# Mutations in a nanobody designed against an antitoxin-domain protein

The target was an antitoxin Xre/MbcA/ParS-like toxin-binding domain-containing protein from Gammaproteobacteria.

Target sequence: MSETMIVPEGKGFEIDYDNYERNPNRKFPTSEDWWNVFASSGKDEWENCTFKEELLDEVNNDLNLAMVINHFVGSKYQEWMKRKDISDLGGLSPAECIDTNFGMKRLRMLFLQGK

Starting nanobody (numbered sequentially along the chain): EVQLVESGGGVVQPGGSLRLSCAASGFTFNFGIYYWYRQAAGIERELIASILNNEAKDYVDSVKGRFTISRDNSENTMYLQMNSLRAEDTGLYYCARTDYLRGINPDGTVAPKTYWGQGTLVTVSS

The predicted pose of the binder on its target:
Amino acid sequence: MSETMIVPEGKGFEIDYDNYERNPNRKFPTSEDWWNVFASSGKDEWENCTFKEELLDEVNNDLNLAMVINHFVGSKYQEWMKRKDISDLGGLSPAECIDTNFGMKRLRMLFLQGK
Amino acid sequence: EVQLVESGGGVVQPGGSLRLSCAASGFTFNFGIYYWYRQAAGIERELIASILNNEAKDYVDSVKGRFTISRDNSENTMYLQMNSLRAEDTGLYYCARTDYLRGINPDGTVAPKTYWGQGTLVTVSS
Repeated sequence: MSETMIVPEGKGFEIDYDNYERNPNRKFPTSEDWWNVFASSGKDEWENCTFKEELLDEVNNDLNLAMVINHFVGSKYQEWMKRKDISDLGGLSPAECIDTNFGMKRLRMLFLQGK
Repeated sequence: EVQLVESGGGVVQPGGSLRLSCAASGFTFNFGIYYWYRQAAGIERELIASILNNEAKDYVDSVKGRFTISRDNSENTMYLQMNSLRAEDTGLYYCARTDYLRGINPDGTVAPKTYWGQGTLVTVSS
């Protein structure tokens, strides 16, 4: 599974600019800053997480992503990370999304936009 | 059930001030975003301010410097301080909150829930 895996045209790239990368009159300097602010909401829960080391390893030590996965998915993250049937991820598993720039954007969008 | 109730709307002269409140009742998670929207007659509802649980804030340019969003988590209440009001600020003001609940859907996605208040009317006229 390479980063060149084809992303479905037209539907997998739309970003909810009101909730993720921009309010119509953005104050945050970059989309990365908005994600970091969002993810920081999971900080208190993260302090009590009992599988920190394992989860951090799965996400290449991305603390913000680890905190978000801990919040939404929790201890069942290993099975979730392998799922290839999550439609918003265009045929990639969450684990595969972490390996590419497009995959990371889709993964962050999955949490920010919800369904 | 979470409910949002706005209060504090009224009639003011240009240059005046109002403070809107948004009281939440029911379950509230700290992992969420509060919003203020407004709607003038014949126009789509417009997002004007947002605040996260860590108090990061954002505003539309037309209110920046005049409006201040804040929250009091101990009272489950969000506020919008509106100063230097103008006629174009007239409209129905709604609070909203999106909760990013723990859990995933059977299809592997997440399901944040957005709650809306009933709106409070602000009229700026001389």

All structures and binding effects described here were computed, and confirming them would take experiments.

1. The CDR3 mutation p.Gly108Ala gave a much lower predicted affinity than its parent, the starting nanobody, and was not kept. The backbone of Gly108 had formed a hydrogen bond with target Trp80. The mutant could not be placed reliably on the target, so its contacts were unknown. Glycine allows backbone angles and close approaches that other residues disfavor, and even a methyl group may have disturbed this part of the loop.

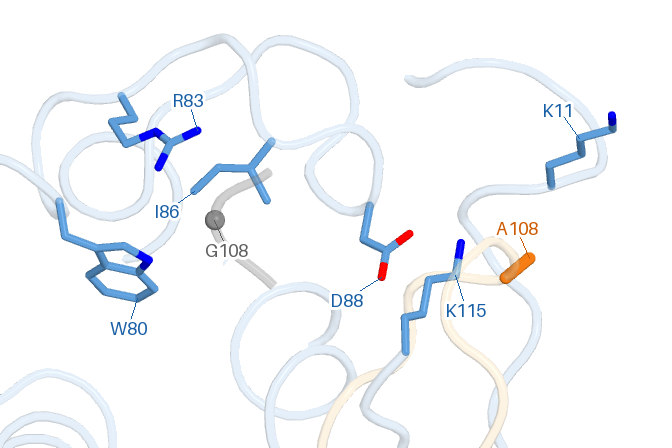
The p.Gly108Ala mutant is overlaid on the parent pose near target Trp80, Arg83 and Ile86, with the old residue gray, the new side chain orange and target residues blue. Dashes in these pictures mark polar contacts in a single prediction; only those that persist from model to model count as bonds in the text.

2. Combining p.Phe31His in CDR1 with p.Lys57Ser in CDR2 lowered predicted affinity sharply, and the parent was retained. Phe31 had packed against target Phe38, Ser41, Gly42 and His71, whereas Lys57 had only grazed target Phe28. No dependable binding mode emerged for the mutant. Placing a smaller, more polar ring against a partly aromatic patch was a plausible cause, but neither mutation was tested alone.

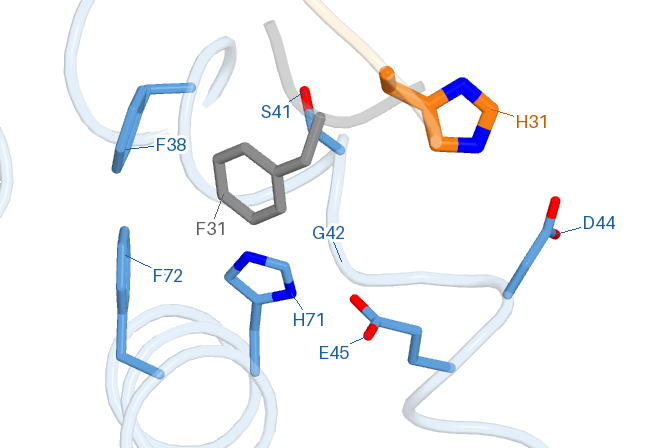
The p.Phe31His mutation is overlaid on the parent pose beside target Phe38, Ser41, Gly42 and His71.

3. Predicted affinity was far lower with p.Asp107Trp in CDR3, which was discarded. Asp107 had made only marginal contact with target Arg83, Asp85 and Ile86, yet the mutant yielded no trustworthy complex. The bulky indole may not have fitted, or the aspartate may have helped to shape the loop.

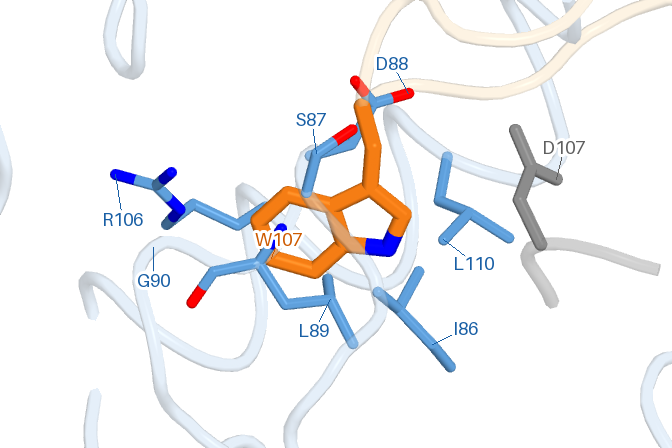
The p.Asp107Trp mutant is superimposed on the parent pose near target Ile86, Asp88, Arg106 and Leu110.

4. The CDR3 mutant p.Pro112Gly had a much lower predicted affinity and did not replace the parent. Pro112 had rested against Gln113 and Gly114 near the target's C terminus, while the mutant's position on the target was uncertain. Glycine offers no side chain for packing and adds flexibility, which probably made the bound loop conformation harder to hold.

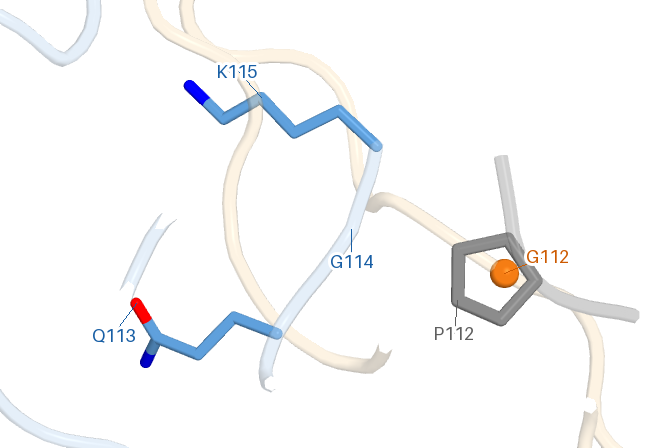
The p.Pro112Gly mutant is overlaid on the parent pose beside target Gln113, Gly114 and Lys115.

5. At the same position, p.Pro112Ala gave a higher predicted affinity, and this mutant became the parent. Ala112 gave up the packing against target Gln113, kept that against Gly114 and added a backbone-to-backbone hydrogen bond with Lys115. Unlike proline, alanine has a backbone NH to donate, and unlike glycine, it keeps a methyl group and some conformational restraint. That combination may explain the gain. Elsewhere, binder Phe31, Leu52 and Ala56 gained packing against target Phe72, Phe38 and Trp34, respectively, while binder Asn54 lost its hydrogen bond to target Ser40.

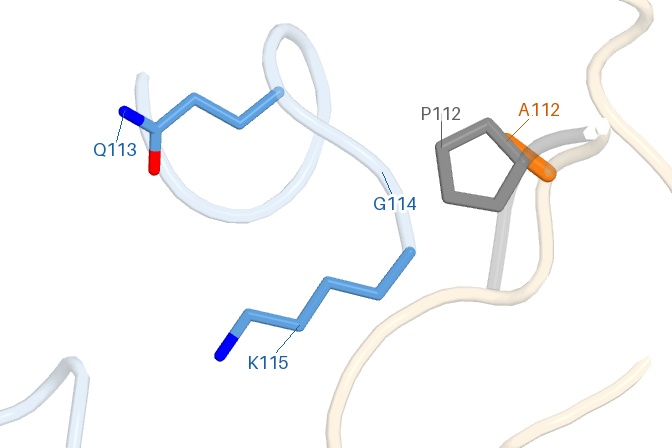
The p.Pro112Ala mutation is shown with target Gln113, Gly114 and Lys115.

6. With p.Arg102Leu in CDR3, predicted affinity was lower, so arginine was kept. Arg102 had formed a salt bridge with target Glu45 and packed against His71, whereas leucine only brushed that histidine. New packing of binder Leu47 and Asp58 against target Phe28 apparently did not make up for losing a long, positively charged side chain opposite an acidic one.

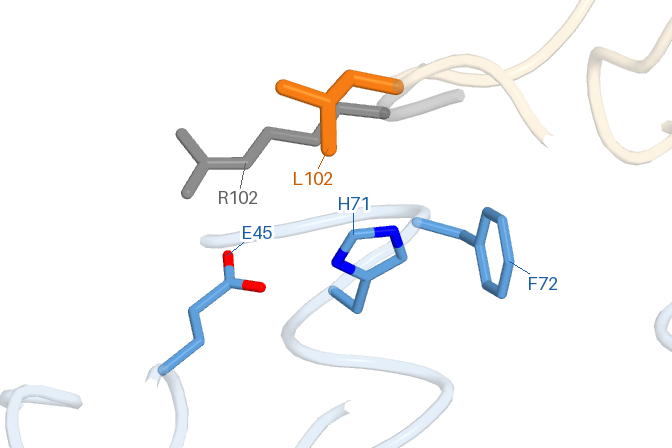
The p.Arg102Leu mutation is shown with target Glu45, His71 and Phe72.

7. The CDR2 mutation p.Asn53Tyr lowered predicted affinity and was dropped. Like asparagine, tyrosine formed a hydrogen bond with target Ser41, and it also packed against that residue. Binder Ser50 gained contact with target Trp34 as well. These contacts did not account for the decline.

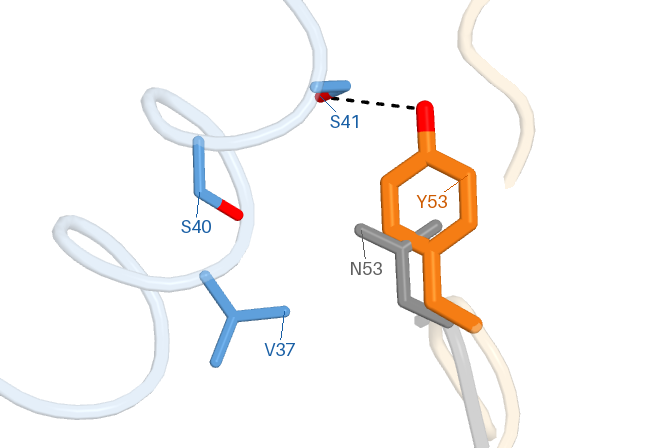
The p.Asn53Tyr mutation appears beside target Val37, Ser40 and Ser41.

8. A mutant carrying p.Arg102Met and p.Ala112Glu, both in CDR3, had a far lower predicted affinity and was set aside. The nanobody adopted a different binding orientation. Met102 lay against target Pro24, replacing the arginine's salt bridge to Glu45 and packing against His71. Glu112 formed a salt bridge with target Arg26 in place of the alanine's contacts with Gly114 and Lys115. Removing a positive charge while adding a negative one may have disfavored the original orientation, although the separate effects were not resolved.

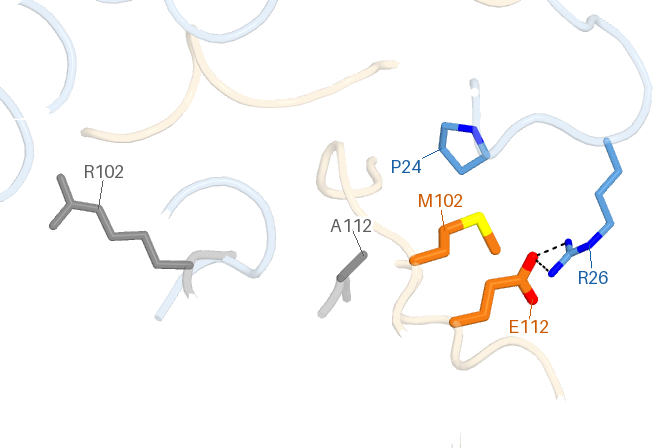
The p.Arg102Met and p.Ala112Glu mutations are shown near target Pro24 and Arg26, with the parent overlaid on the mutant pose.

9. Introducing p.Asp107Tyr into CDR3 made predicted affinity much lower, and the parent stood. Aspartate had lain at the fringe of target Arg83, Asp85 and Ile86, and no reliable complex was obtained with tyrosine. Together with mutant 3, this suggested that the position needed a small or acidic residue and accommodated large aromatic rings poorly, despite its sparse direct contact.

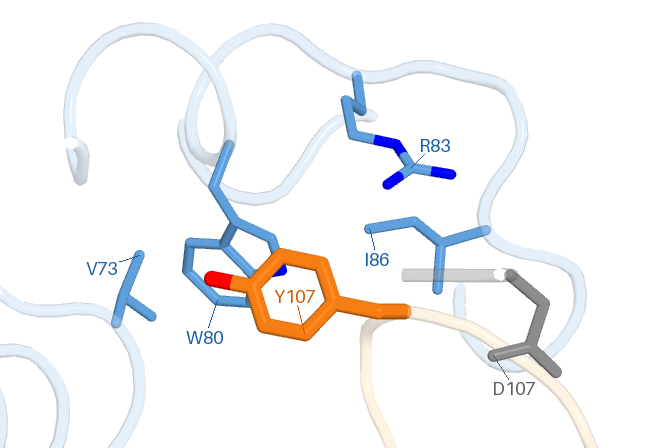
The p.Asp107Tyr mutant is superimposed on the parent pose near target Val73, Trp80, Arg83 and Ile86.

10. Predicted affinity was lower for the CDR1 mutant p.Asn30Tyr, which was not carried forward. Asn30 had scarcely reached target Ser41, whereas the tyrosine packed against target His71. As in mutant 7, added aromatic packing brought no benefit, and the contacts left the loss unexplained.

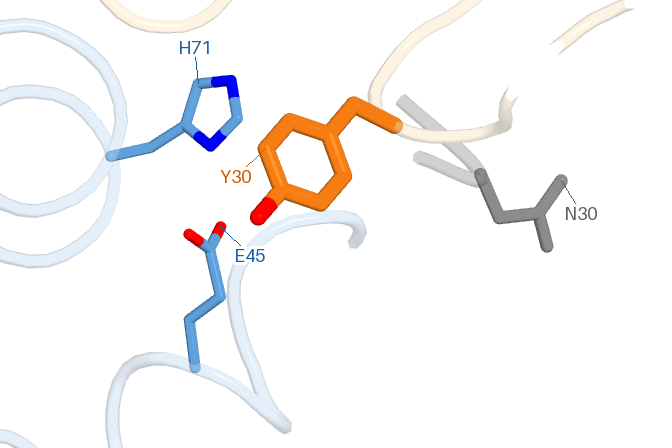
The p.Asn30Tyr mutation is shown with target Glu45 and His71.

11. The CDR3 mutation p.Thr109Asp led to a much lower predicted affinity and was rejected. Thr109 had packed against target Lys115, but aspartate made no persistent contact with the target. The nanobody shifted, and its Asn53 gained a hydrogen bond to the backbone of target Val37. Thus, an acid placed near a lysine did not produce a salt bridge. A carboxylate is costly to strip of water and may have been poorly suited to the close packing that threonine had provided.

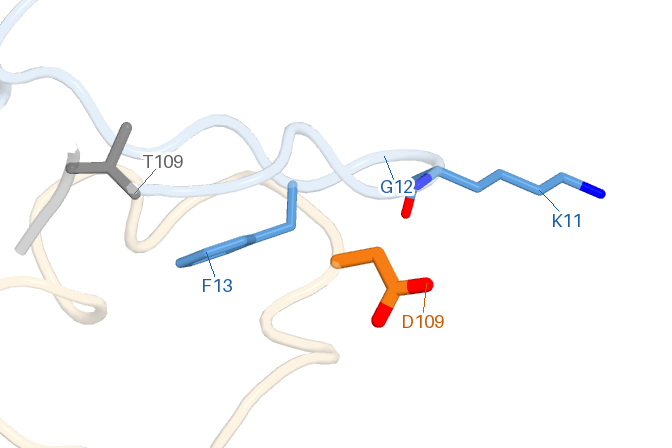
The p.Thr109Asp mutation is shown near target Lys11, Gly12 and Phe13, with the parent overlaid on the mutant pose.

12. Together, p.Leu101Pro and p.Ala112Lys in CDR3 left predicted affinity essentially unchanged, and neither was adopted. Proline at 101, like leucine, only skimmed target His71 and Phe72. Lys112 preserved the packing against target Gly114 and the backbone hydrogen bond with Lys115, and it also packed against target Gln113 and bonded to its backbone. Binder Asn54 regained its hydrogen bond to target Ser40, but the packing that binder Phe31, Leu52 and Ala56 had acquired in mutant 5 was lost. These gains and losses may have canceled out.

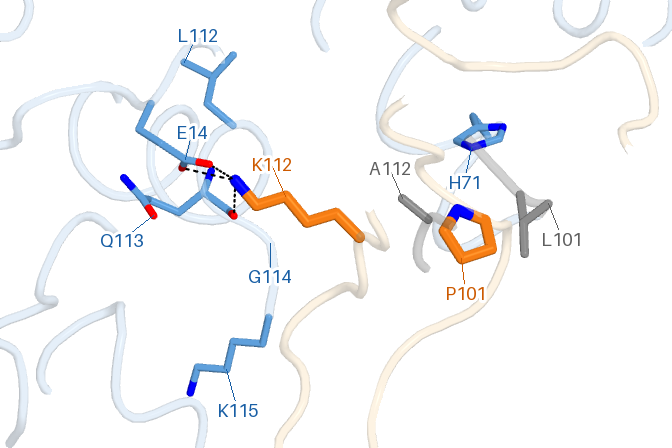
The p.Leu101Pro and p.Ala112Lys mutations appear with target His71, Gln113, Gly114 and Lys115.

13. The CDR3 mutant p.Leu101Asp had about the same predicted affinity as the parent, which was retained. Both side chains made only glancing contact with target His71 and Phe72. Tolerance of a change from hydrophobic to charged suggested that this side chain contributed little to the interface.

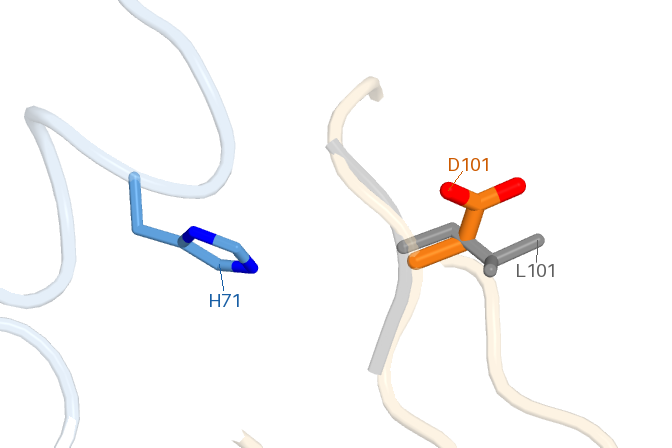
The p.Leu101Asp mutation is shown beside target His71.

14. With p.Phe29Asn in CDR1, predicted affinity was higher, and the mutation joined p.Pro112Ala in the parent. Phe29 had made no sustained contact with the target, and asparagine only grazed target His71. In CDR2, Asn53 gained a hydrogen bond to the backbone of target Val37. The benefit may therefore have been indirect, with the smaller, polar residue letting neighboring loops settle differently. That bond had also appeared in mutant 11, however, so it did not guarantee an improvement.

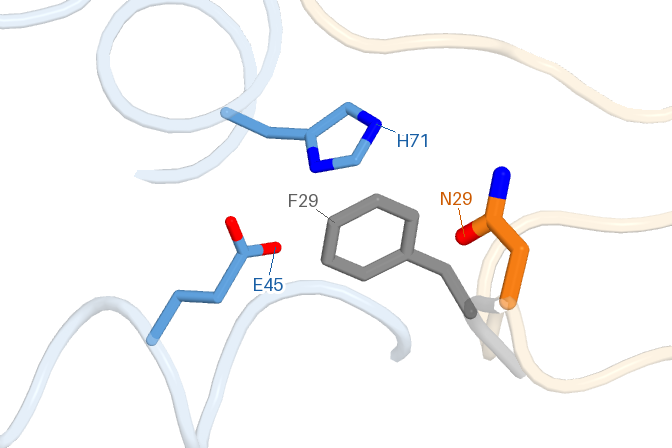
The p.Phe29Asn mutation is shown with target Glu45 and His71.

15. Pairing p.Ile33Val in CDR1 with p.Val110Pro in CDR3 raised predicted affinity, and both passed into the parent. Val33 packed against target Trp34, as isoleucine had. Pro110 kept the valine's packing against target Phe72, Leu110 and Phe111 and its backbone hydrogen bond with Lys115. Binder Ile104 gained packing against target Phe72, while binder Arg102 lost its packing against target His71. Proline may have stiffened the loop while still suiting the hydrophobic patch, but the gain could not be assigned to either mutation alone.

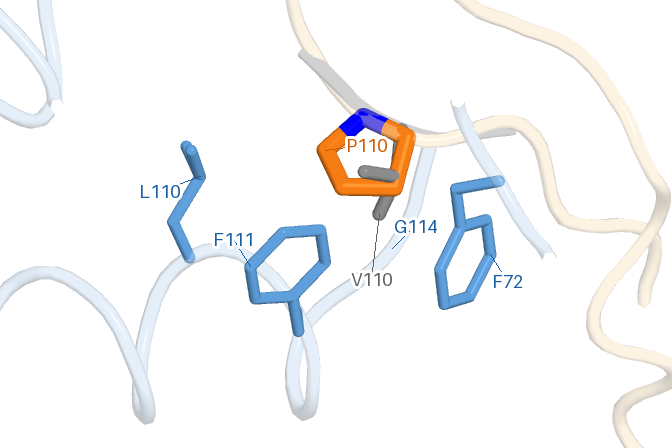
The p.Val110Pro mutation appears with target Phe72, Leu110, Phe111 and Gly114.

16. Predicted affinity showed no appreciable change with p.Ala111Ser in CDR3, and alanine was kept. Either residue made only slight contact with target Phe72 and Lys115, and the added hydroxyl found no hydrogen-bonding partner on the target.

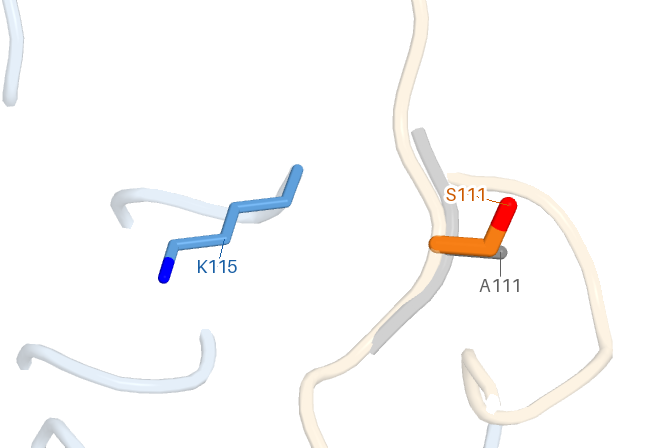
The p.Ala111Ser mutation is shown beside target Lys115.

The best design overall was mutant 15, which carried p.Phe29Asn, p.Ile33Val, p.Val110Pro and p.Pro112Ala. Its predicted affinity was much higher than that of the starting nanobody, and its interface was modeled with confidence.

Final sequence: EVQLVESGGGVVQPGGSLRLSCAASGFTNNFGVYYWYRQAAGIERELIASILNNEAKDYVDSVKGRFTISRDNSENTMYLQMNSLRAEDTGLYYCARTDYLRGINPDGTPAAKTYWGQGTLVTVSS

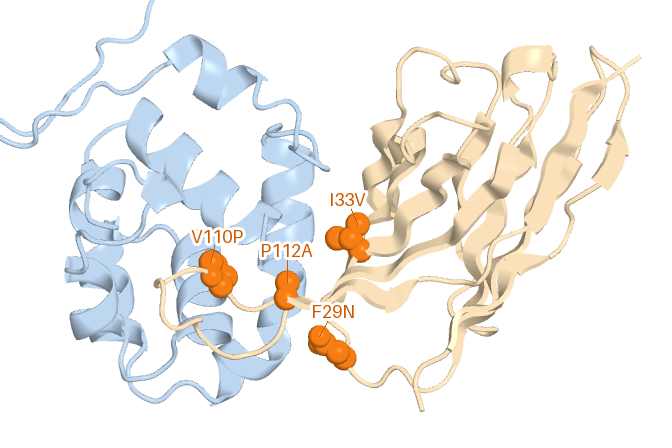
The final complex is shown with the target pale blue, the binder pale orange and the side chains that differ from the start as orange spheres.

Overall, the predictions favored a CDR3 that combined hydrophobic packing with backbone hydrogen bonds. Binder Tyr100, Ile104 and Pro110 gathered around target Phe72, while the backbones of binder Gly103, Pro106 and Gly108 bonded to target Phe72, Trp80 and Arg83, respectively. Binder positions 110 and 112 paired with the backbone of target Lys115. Among the residues compared, this loop was best served by arginine at 102 opposite target Glu45, aspartate at 107, glycine at 108 and threonine at 109. Alanine was preferred to proline at 112, where lysine was tolerated alongside Pro101. Positions 101 and 111 accepted the changes tried.

Outside CDR3, the modeled interface placed aromatic binder Phe31 against target Phe38 and His71, and aliphatic binder Val33, Leu52 and Ala56 around target Trp34. Small polar asparagines were favored over aromatic residues at binder positions 29, 30 and 53, the last bonding to target Val37 and Ser41. The predictions also argued against large rings at binder position 107, alanine at 108, aspartate at 109, glycine at 112 and loss of the charge at 102. Binder His31, Ser57 and Glu112 were disfavored only within double mutants, just as Val33 and Pro110 were favored only as a pair.